The target is the B3 domain-containing protein At1g08985 of Arabidopsis thaliana.

Target sequence: MDPNMMIVKTLSETDCSHDNKLILPRDKVENIVRSTGVPVPRMGIQVEILDNTNSYWVNLRQSQRGYFIGRGWGELRDARNLKAGDVIKLYWQNTKFIFSM

Starting binder, a nanobody numbered sequentially along its chain: EVQLVESGGGLVQPGGSLTLSCAASGFTLSNRYTAWYRQAPGKKRELVAGIDVGGTTDYMDSVKGRFTISRDNAKNSVYLQMNSLRAEDTAVYYCATWRLGPGGEVLALRALWGQGTLVTVSS

Co-folded model of the target and the binder:
């Protein structure tokens, strides 16, 4: 397992708010982008988050302040009942993120 | 047949300029995200510049101010104007294009790639 493909995030209050956005660490997303060549244009890229057998299609975007997952995050958050302080892991594998806690 | 064809590569001295072209046939580029990548020998491929359907551009830091990506929908082509070239810009340059979803996001990671065109910056 390549640690450069792993994002570990302790969820903030904002990540669990009704804004339905997951803020990602810039350096970790940049490691993935640099290593894989995956494009993240302004309107984003649709990617899959796989949580065991459950598939969530999300939009990974870049803004002036960094990277975030917008559309689709809320569904995963609600299905897993995620709260601020929870630690999540997103591992980039081929074309998708593998979700774990 | 569906393809992208890059052209315009060559040998140029440091400080020189080149224009790369990426022409599509069998489909249109106007509703796609298109980008230039480069790969130097022994290095990972890296995203150089991209242009979305609305014309918004993005660049890797090391080429900002020197390179300009543009699209000409009438010619079904995307261009990379490269100015102030440096030895570290030496690479095979590829164009790639992706289909877009309803929100303008890149769908699926299946890009259509061109064959590449070699740029050598050497005195």
């Amino acid at each position: 397992m390549d640690p450069n493909m792993m994002i570990v995030k302790t969820l903030s209050e904002t990540d669990c708010s009704h804004d339905n956005k997951l803020i990602l660490p810039r350096d970790k997303v940049e490691n993935i982008v640099r290593s894989t060549g995956v494009p993240v244009p302004r309107m984003g890229i649709q990617v899959e988050i796989l949580d065991n057998t459950n598939s969530y299609w999300v939009n990974l975007r870049q803004s002036q302040r960094g990277y975030f997952i917008g559309r689709g995050w809320g569904e995963l958050r609600d299905a897993r009942n995620l709260k601020a302080g929870d630690v999540i892991k997103l591992y980039w594998q081929n074309t998708k993120f593998i979700f774990s806690m | 047949e569906v393809q992208l064809v890059e052209s315009g590569g060559g040998l140029v001295q440091p400080g020189g300029s080149l224009t790369l072209s990426c022409a599509a046939s069998g489909f249109t580029l106007s509703n796609r995200y298109t980008a230039w990548y480069r790969q130097a020998p022994g290095k990972k491929r890296e995203l150089v510049a991209g242009i979305d359907v609305g014309g918004t551009t993005d660049y890797m830091d090391s080429v900002k101010g020197r390179f300009t990506i543009s699209r000409d929908n009438a010619k079904n082509s995307v261009y990379l104007q490269m100015n102030s070239l440096r030895a570290e810009d030496t690479a095979v340059y590829y164009c790639a294009t992706w289909r877009l979803g309803p929100g303008g996001e890149v769908l699926a990671l299946r890009a259509l790639w061109g064959q590449g065109t070699l740029v050598t910056v050497s005195s």

All structures and effects described here are predictions from a model, and none has been tested by experiment.

## Candidate 1: positions 52 and 105

If the binder's Asp52 is changed to Trp and Glu105 to Pro, affinity for the target will probably decrease. In the parent sequence, meaning the best design so far, Asp52 of the CDR2 loop only grazes the target's Met43. Glu105, in CDR3, lies against target Ile45 and Gln46 and forms a salt bridge with Arg71. Proline removes that charge and restricts the backbone, but the candidate has no reliable binding mode from which to judge either replacement. Neither is kept.

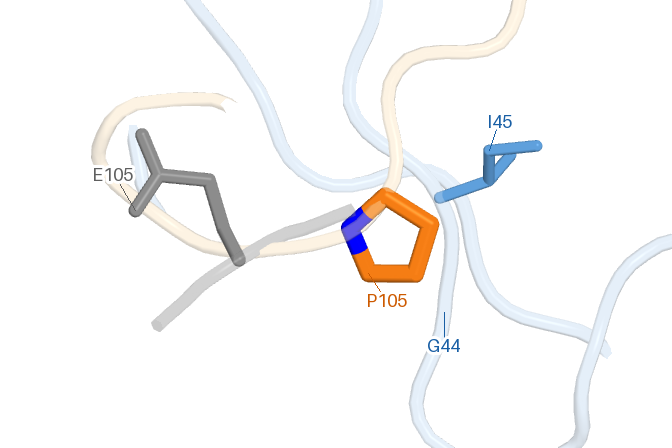
Glu105 to Pro near target Gly44 and Ile45, with the parent overlaid on the new pose, the old side chain gray, the new one orange and target residues blue. Each close-up shows one of several predicted models, with close polar atoms joined by dashes; the text counts only contacts that most of the models share.

## Candidate 2: positions 106 and 107

Val106 to Tyr and Leu107 to Thr: predicted binding deteriorates versus the parent sequence. In CDR3, Val106 rests on target Pro41 and Ile45 and makes backbone-to-backbone hydrogen bonds with Gly44 and Gln46, while Leu107 leans on that same glutamine. The candidate cannot be placed with confidence and is dropped. Tyrosine may be too bulky where two backbones meet, and threonine offers less nonpolar surface than leucine.

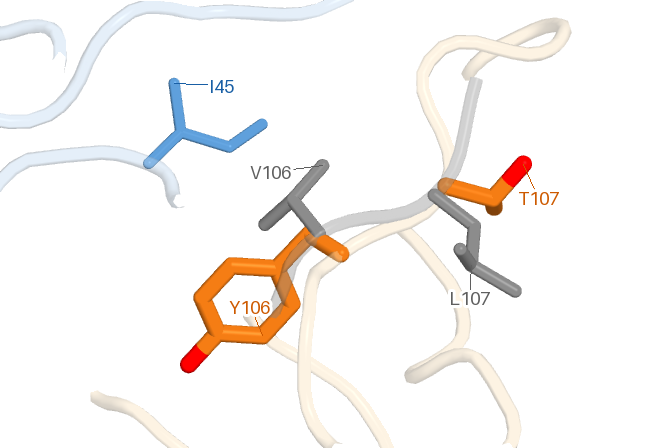
Val106 to Tyr and Leu107 to Thr near target Ile45, with the parent overlaid on the new pose.

## Candidate 3: positions 98 and 105

Introducing Trp98 to Tyr and Glu105 to Trp should make binding weaker. Trp98, in CDR3, covers target Pro39, a favorable pairing of an aromatic face with a proline ring. The replacements shrink that face and remove the charge that pairs with target Arg71. Either could matter, but no dependable pose emerges, and the parent sequence stands.

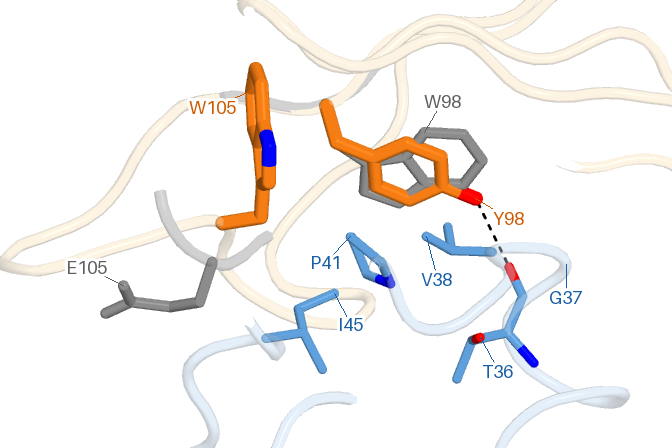
Trp98 to Tyr and Glu105 to Trp with target Gly37, Val38, Pro41 and Ile45, the parent overlaid on the new pose.

## Candidate 4: position 103

With Gly103 changed to Tyr, affinity will probably increase. This CDR3 glycine merely brushes target Met43, whereas tyrosine reaches target Arg71 and lies against it. Aromatic rings associate well with the flat, positively charged end of arginine, which plausibly explains the gain. Tyr103 enters the parent sequence.

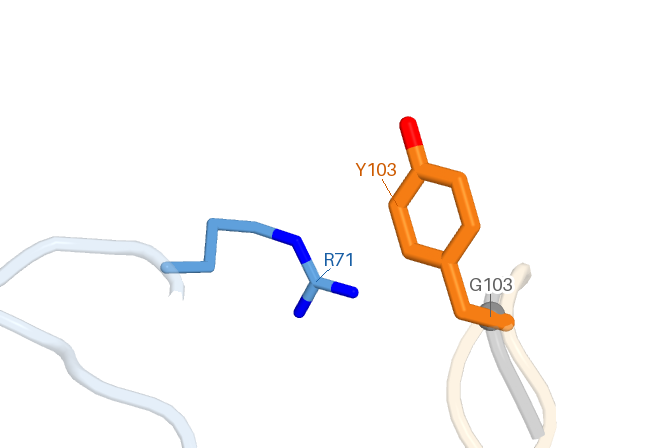
Gly103 to Tyr beside target Arg71.

## Candidate 5: position 109

Leu109 to Tyr: modelled binding holds steady versus the parent sequence. The CDR3 leucine contacts target Thr95, and tyrosine keeps that contact while also reaching Trp57. Elsewhere, binder Arg45 gains a hydrogen bond to the backbone of target Thr36, and binder Ala108 pairs its backbone with that of target Gln46. The contacts do not explain why these additions bring no net benefit. Leu109 stays.

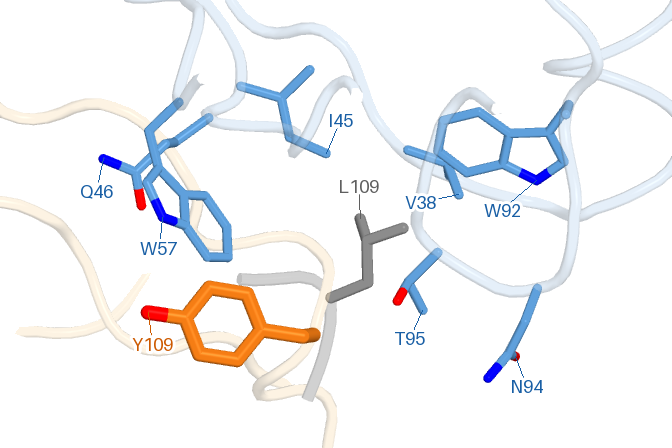
Leu109 to Tyr among target residues including Trp57, Trp92 and Thr95.

## Candidate 6: positions 105 and 106

Introducing Glu105 to Thr and Val106 to Arg should make binding much weaker. Threonine cannot reproduce the glutamate's salt bridge to target Arg71. Arginine brings a long, charged side chain to the place where valine meets the target's nonpolar Pro41 and Ile45, which seems a poor match. With no credible pose to separate these effects, both replacements are discarded.

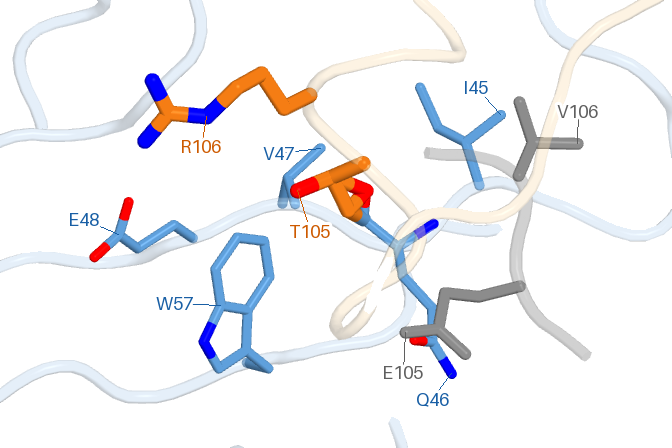
Glu105 to Thr and Val106 to Arg near target Ile45, Gln46, Glu48 and Trp57, with the parent overlaid on the new pose.

## Candidate 7: positions 56 and 105

In the event of Thr56 to Ser and Glu105 to Gly, affinity will probably stay put. In CDR2, Thr56 grazes target Arg42, while serine finds no lasting partner. Gly105 gives up the glutamate's packing against target Gln46 and its salt bridge to Arg71, but hydrogen-bonds to Gln46 through its backbone.

The pose also shifts. Binder Asp52 settles on target Met43, and the backbone of binder Gly101 bonds to target Gln46. Against this, binder Tyr37 and Leu107 lose their packing on target Gly37 and Gln46, and binder Lys44 nears the like charge of target Arg34. Gains and losses appear to cancel, suggesting that the salt bridge is dispensable. The parent sequence is retained.

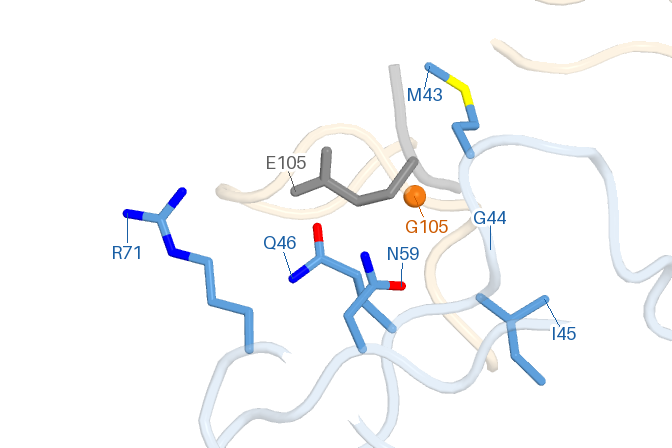
Glu105 to Gly near target Gln46, Asn59 and Arg71.

## Candidate 8: positions 105 and 109

Glu105 to Tyr and Leu109 to Trp: computed binding deteriorates sharply versus the parent sequence. Two large rings replace the glutamate that meets target Gln46 and Arg71 and the leucine that meets target Thr95. Lost charge pairing and crowding of CDR3 are possible causes, although the binding geometry is too uncertain to confirm either. The candidate is set aside.

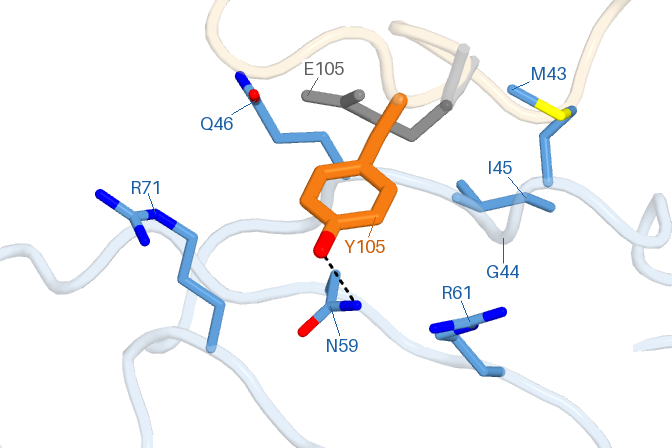
Glu105 to Tyr among target residues including Gln46, Arg61 and Arg71.

## Candidate 9: positions 108 and 109

Introducing Ala108 to Pro and Leu109 to Gly should make binding much tighter. In CDR3, Ala108 scarcely reaches target Gln46, whereas proline nestles against it. Gly109 lets go of target Thr95 without finding another steady contact, and binder Thr56 now rests on target Arg42.

Proline may hold the loop in a shape suited to binding, while glycine may permit a backbone turn that leucine resists. Their separate contributions are unknown, and both pass into the parent sequence.

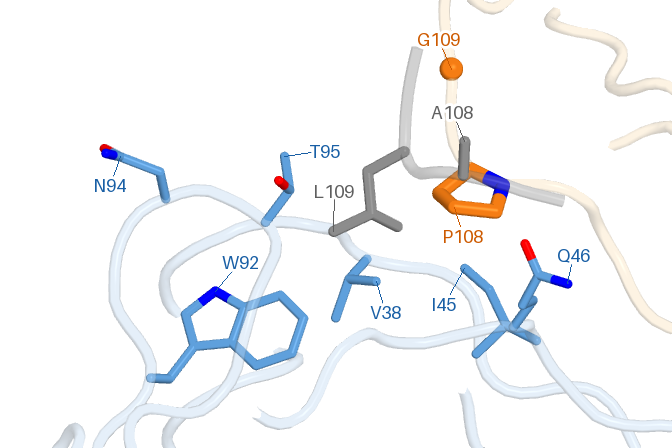
Ala108 to Pro and Leu109 to Gly near target Ile45, Gln46 and Thr95.

## Candidate 10: positions 56 and 106

With Thr56 changed to Ser and Val106 to Ile, affinity will probably increase. Serine loses the threonine's contact with target Arg42. Isoleucine preserves the valine's packing on target Pro41 and Ile45 and its backbone bonds to Gly44 and Gln46, and extends to Pro39 as well. Binder Pro108 gains target Trp57, while binder Leu107 leaves target Gln46. Fuller coverage of the nonpolar patch is a likely explanation, though this pair alone cannot establish it. Both replacements are carried forward.

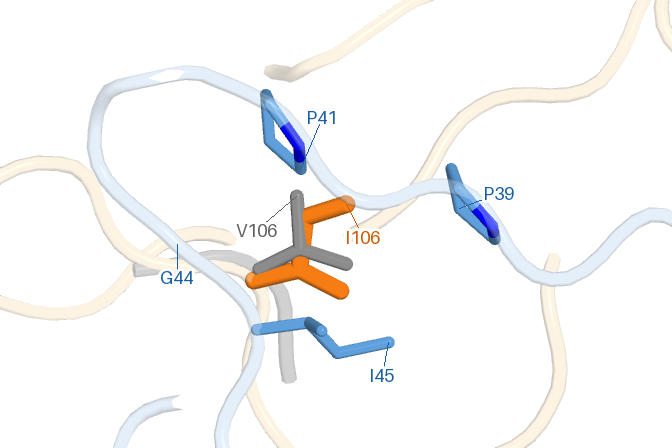
Val106 to Ile with target Pro39, Pro41, Gly44 and Ile45.

## Candidate 11: positions 58 and 98

Asp58 to Tyr and Trp98 to Val: expected binding falls far below that of the parent sequence. Asp58, in CDR2, only skims target Pro41 and Gln62, while Trp98 lies on target Pro39. Valine is probably too small to stand in for the tryptophan, and tyrosine may add awkward bulk at the rim. No trustworthy pose is available to distinguish these ideas, and neither replacement is adopted.

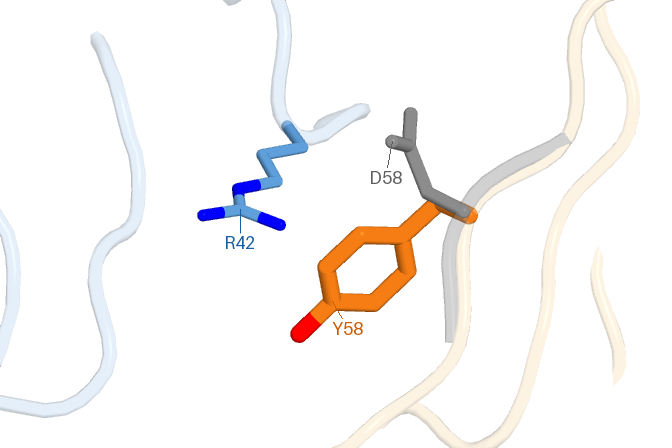
Asp58 to Tyr near target Arg42, with the parent overlaid on the new pose.

## Candidate 12: position 106

Changing Ile106 to Thr should make binding much weaker. Threonine branches like isoleucine, but it is shorter and carries a hydroxyl group, for which the side chains of target Pro39, Pro41 and Ile45 offer no partner. This replacement alone leaves the binder without a well-defined pose, implying that hydrophobic packing here anchors the interface. Ile106 stays.

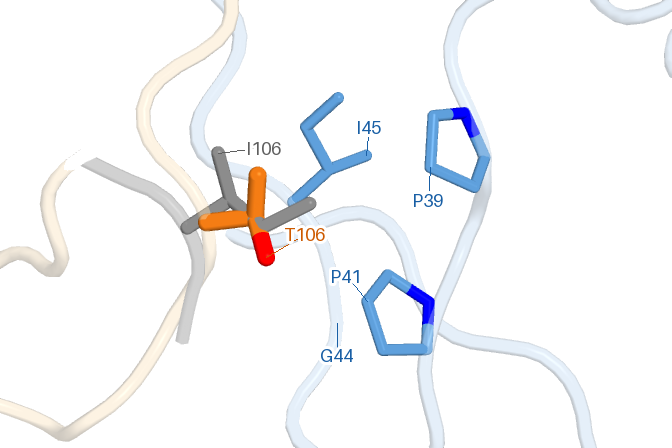
Ile106 to Thr with target Pro39, Pro41, Gly44 and Ile45.

## Candidate 13: positions 108 and 109

In the event of Pro108 to Ala and Gly109 to Leu, which restore the starting residues, affinity will probably decrease. Alanine loses the proline's hold on target Gln46 and Trp57. Leucine, unlike glycine, contacts target Val38, Ile45, Trp92 and Thr95. Target Arg42 gains a hydrogen bond from the backbone of binder Thr57 and a salt bridge from binder Asp58, while binder Tyr33 slips off target Pro39.

The added contacts seem not to repay the loss of proline packing or loop shape. The parent sequence keeps Pro108 and Gly109.

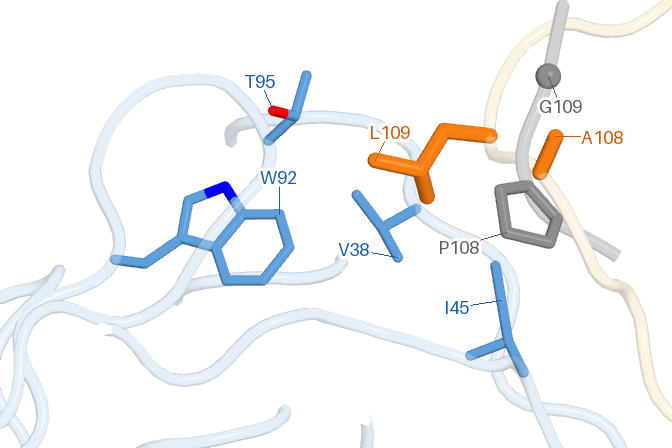
Pro108 to Ala and Gly109 to Leu near target Val38, Ile45, Trp92 and Thr95, with the parent overlaid on the new pose.

## Candidate 14: positions 105 and 106

Glu105 to His and Ile106 to Trp: predicted binding deteriorates greatly versus the parent sequence. Histidine, usually neutral, is a poor substitute in the salt bridge with target Arg71. Tryptophan is hydrophobic, but may be too large to sit on target Pro39, Pro41 and Ile45 without prying the paired backbones apart. The candidate's placement is uncertain, and it goes no further.

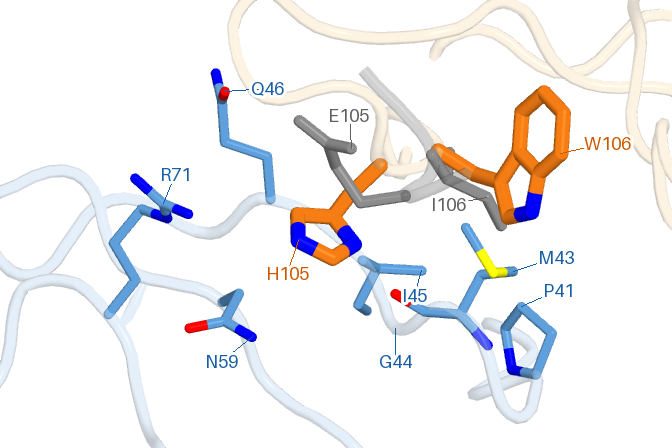
Glu105 to His and Ile106 to Trp near target Pro41, Ile45, Gln46 and Arg71.

## Candidate 15: positions 58 and 104

Introducing Asp58 to Leu and Gly104 to Thr should make binding weaker. Like the aspartate, Leu58 only skirts target Pro41 and Gln62, adding a faint touch on Val40. In CDR3, Gly104 brushes target Met43 and Gly44, and threonine brushes Met43 alone.

Such marginal contacts explain little. Elsewhere, binder Met60 gains target Val33, but binder Asp61 approaches the like charge of target Glu30 and binder Tyr33 loses target Pro39, which may account for the decline. The parent sequence is unchanged.

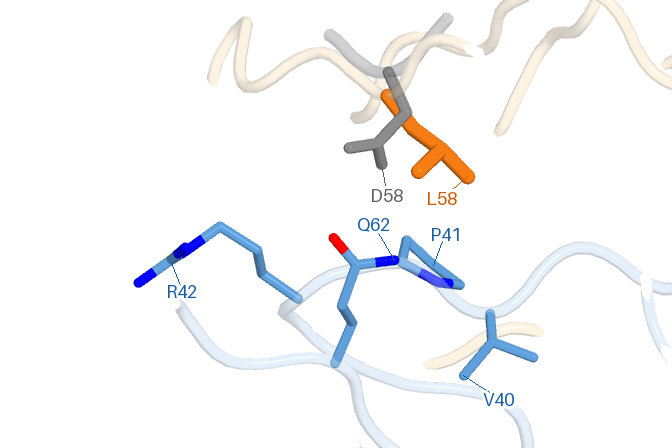
Asp58 to Leu near target Val40, Pro41, Arg42 and Gln62.

## Candidate 16: positions 103 and 108

With Tyr103 changed to Phe and Pro108 to Asn, affinity will probably decrease steeply. In the present parent sequence Tyr103 only grazes target Met43, whereas phenylalanine lies against target Arg71. Asn108 exchanges the proline's contacts with target Gln46 and Trp57 for packing on Ile45 and a hydrogen bond to the Thr95 backbone. Binder Leu47 and Glu105 also meet target Gly37 and Ile45, respectively, and binder Ser56 hydrogen-bonds to target Arg42.

These new contacts do not explain so large a fall. Loss of the proline is a plausible but unisolated cause, and both replacements are dropped.

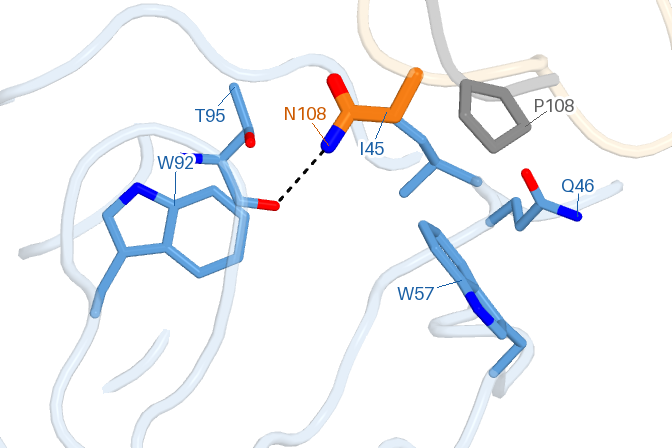
Pro108 to Asn among target Ile45, Gln46, Trp57, Trp92 and Thr95.

## Candidate 17: position 106

Ile106 to Val: modelled binding deteriorates versus the parent sequence. Valine retains the backbone bonds and the contacts with target Pro41 and Ile45, but falls short of Pro39. Binder Pro108 loses target Trp57, while binder Glu105 and Leu107 return to target Gln46. This single reversal isolates a benefit of isoleucine, whose extra carbon probably fills the nonpolar patch better. Ile106 is retained.

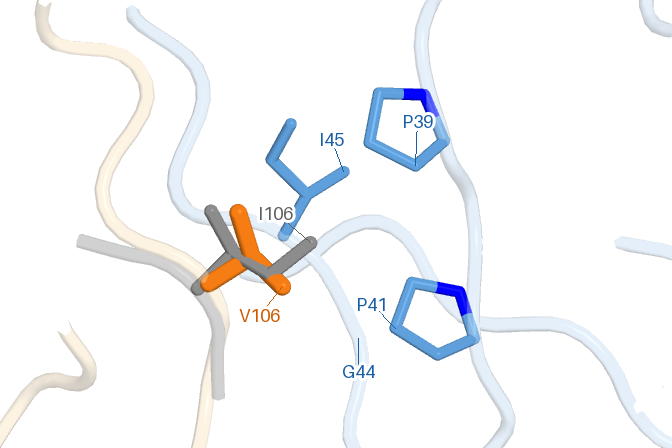
Ile106 to Val with target Pro39, Pro41, Gly44 and Ile45.

## Candidate 18: positions 104 and 108

Introducing Gly104 to Glu and Pro108 to Gln should make binding much weaker. Gly104 lies lightly against target Met43 and Gly44, and Pro108 presses on target Gln46 and Trp57. Replacing the most flexible and the most constrained of residues with long polar ones may reshape CDR3, although no convincing pose shows how. The parent sequence stands.

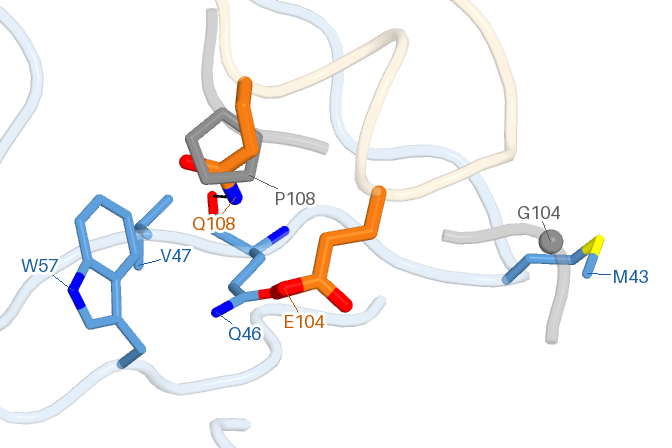
Gly104 to Glu and Pro108 to Gln near target Met43, Gln46, Val47 and Trp57, with the parent overlaid on the new pose.

## Candidate 19: position 103

In the event of Tyr103 to Gly, affinity will probably stay put. Both residues make only glancing contact with target Met43, and binder Lys44 and Glu105 pick up target Ser35 and Gly44, respectively. Tyrosine no longer lies on target Arg71 as it does in candidate 4, so its earlier advantage seems to depend on the surrounding loop. Tyr103 remains in the parent sequence.

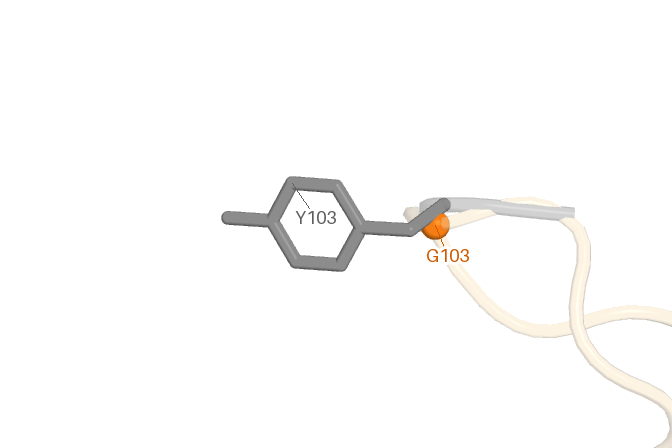
Tyr103 to Gly, with no target residue near enough to be drawn.

## The resulting design

Candidate 10 is the best design overall and is predicted to bind far better than the starting nanobody. It carries Thr56 to Ser, Gly103 to Tyr, Val106 to Ile, Ala108 to Pro and Leu109 to Gly, and its interface is modelled with confidence.

Final sequence: EVQLVESGGGLVQPGGSLTLSCAASGFTLSNRYTAWYRQAPGKKRELVAGIDVGGSTDYMDSVKGRFTISRDNAKNSVYLQMNSLRAEDTAVYYCATWRLGPYGEILPGRALWGQGTLVTVSS

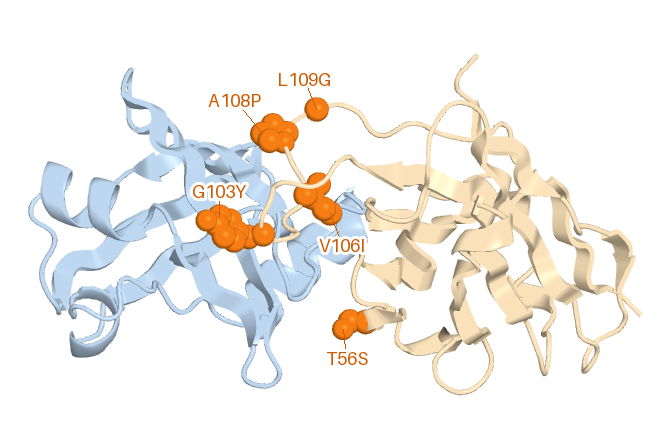
The whole final complex, with the target pale blue, the binder pale orange and the side chains that differ from the start as orange spheres.

## What the target asks of a binder

The predictions favor a CDR3 that pairs its backbone with target Gly44 and Gln46 and sets a medium-sized aliphatic side chain on target Pro39, Pro41 and Ile45. Binder position 106 does both jobs. Isoleucine serves best among the residues tried, valine less well and polar threonine very poorly. Tyrosine, tryptophan and arginine there all accompany losses, though each comes with a second replacement.

The predictions also favor binder Pro108, lying on target Gln46 and Trp57, followed by Gly109. Every candidate that removes the proline fares worse, always as part of a pair. Aromatic and nonpolar binder residues complete the interface: Tyr33, Leu47 and Trp98 gather around target Pro39, Tyr33 also covers target Pro41, and Tyr37 rests on target Gly37 and hydrogen-bonds to its backbone. Both pairs that shrink Trp98 lower predicted affinity.

At binder position 105, glutamate suits target Arg71. Glycine is tolerated in a shifted pose, whereas pairs that introduce proline, threonine or an aromatic ring there all fare worse. Binder positions 56 and 103 appear permissive in the final interface. On these predictions, a designer should avoid polarity or excess bulk at position 106, and should avoid trading Pro108 and Gly109 for additional peripheral contacts.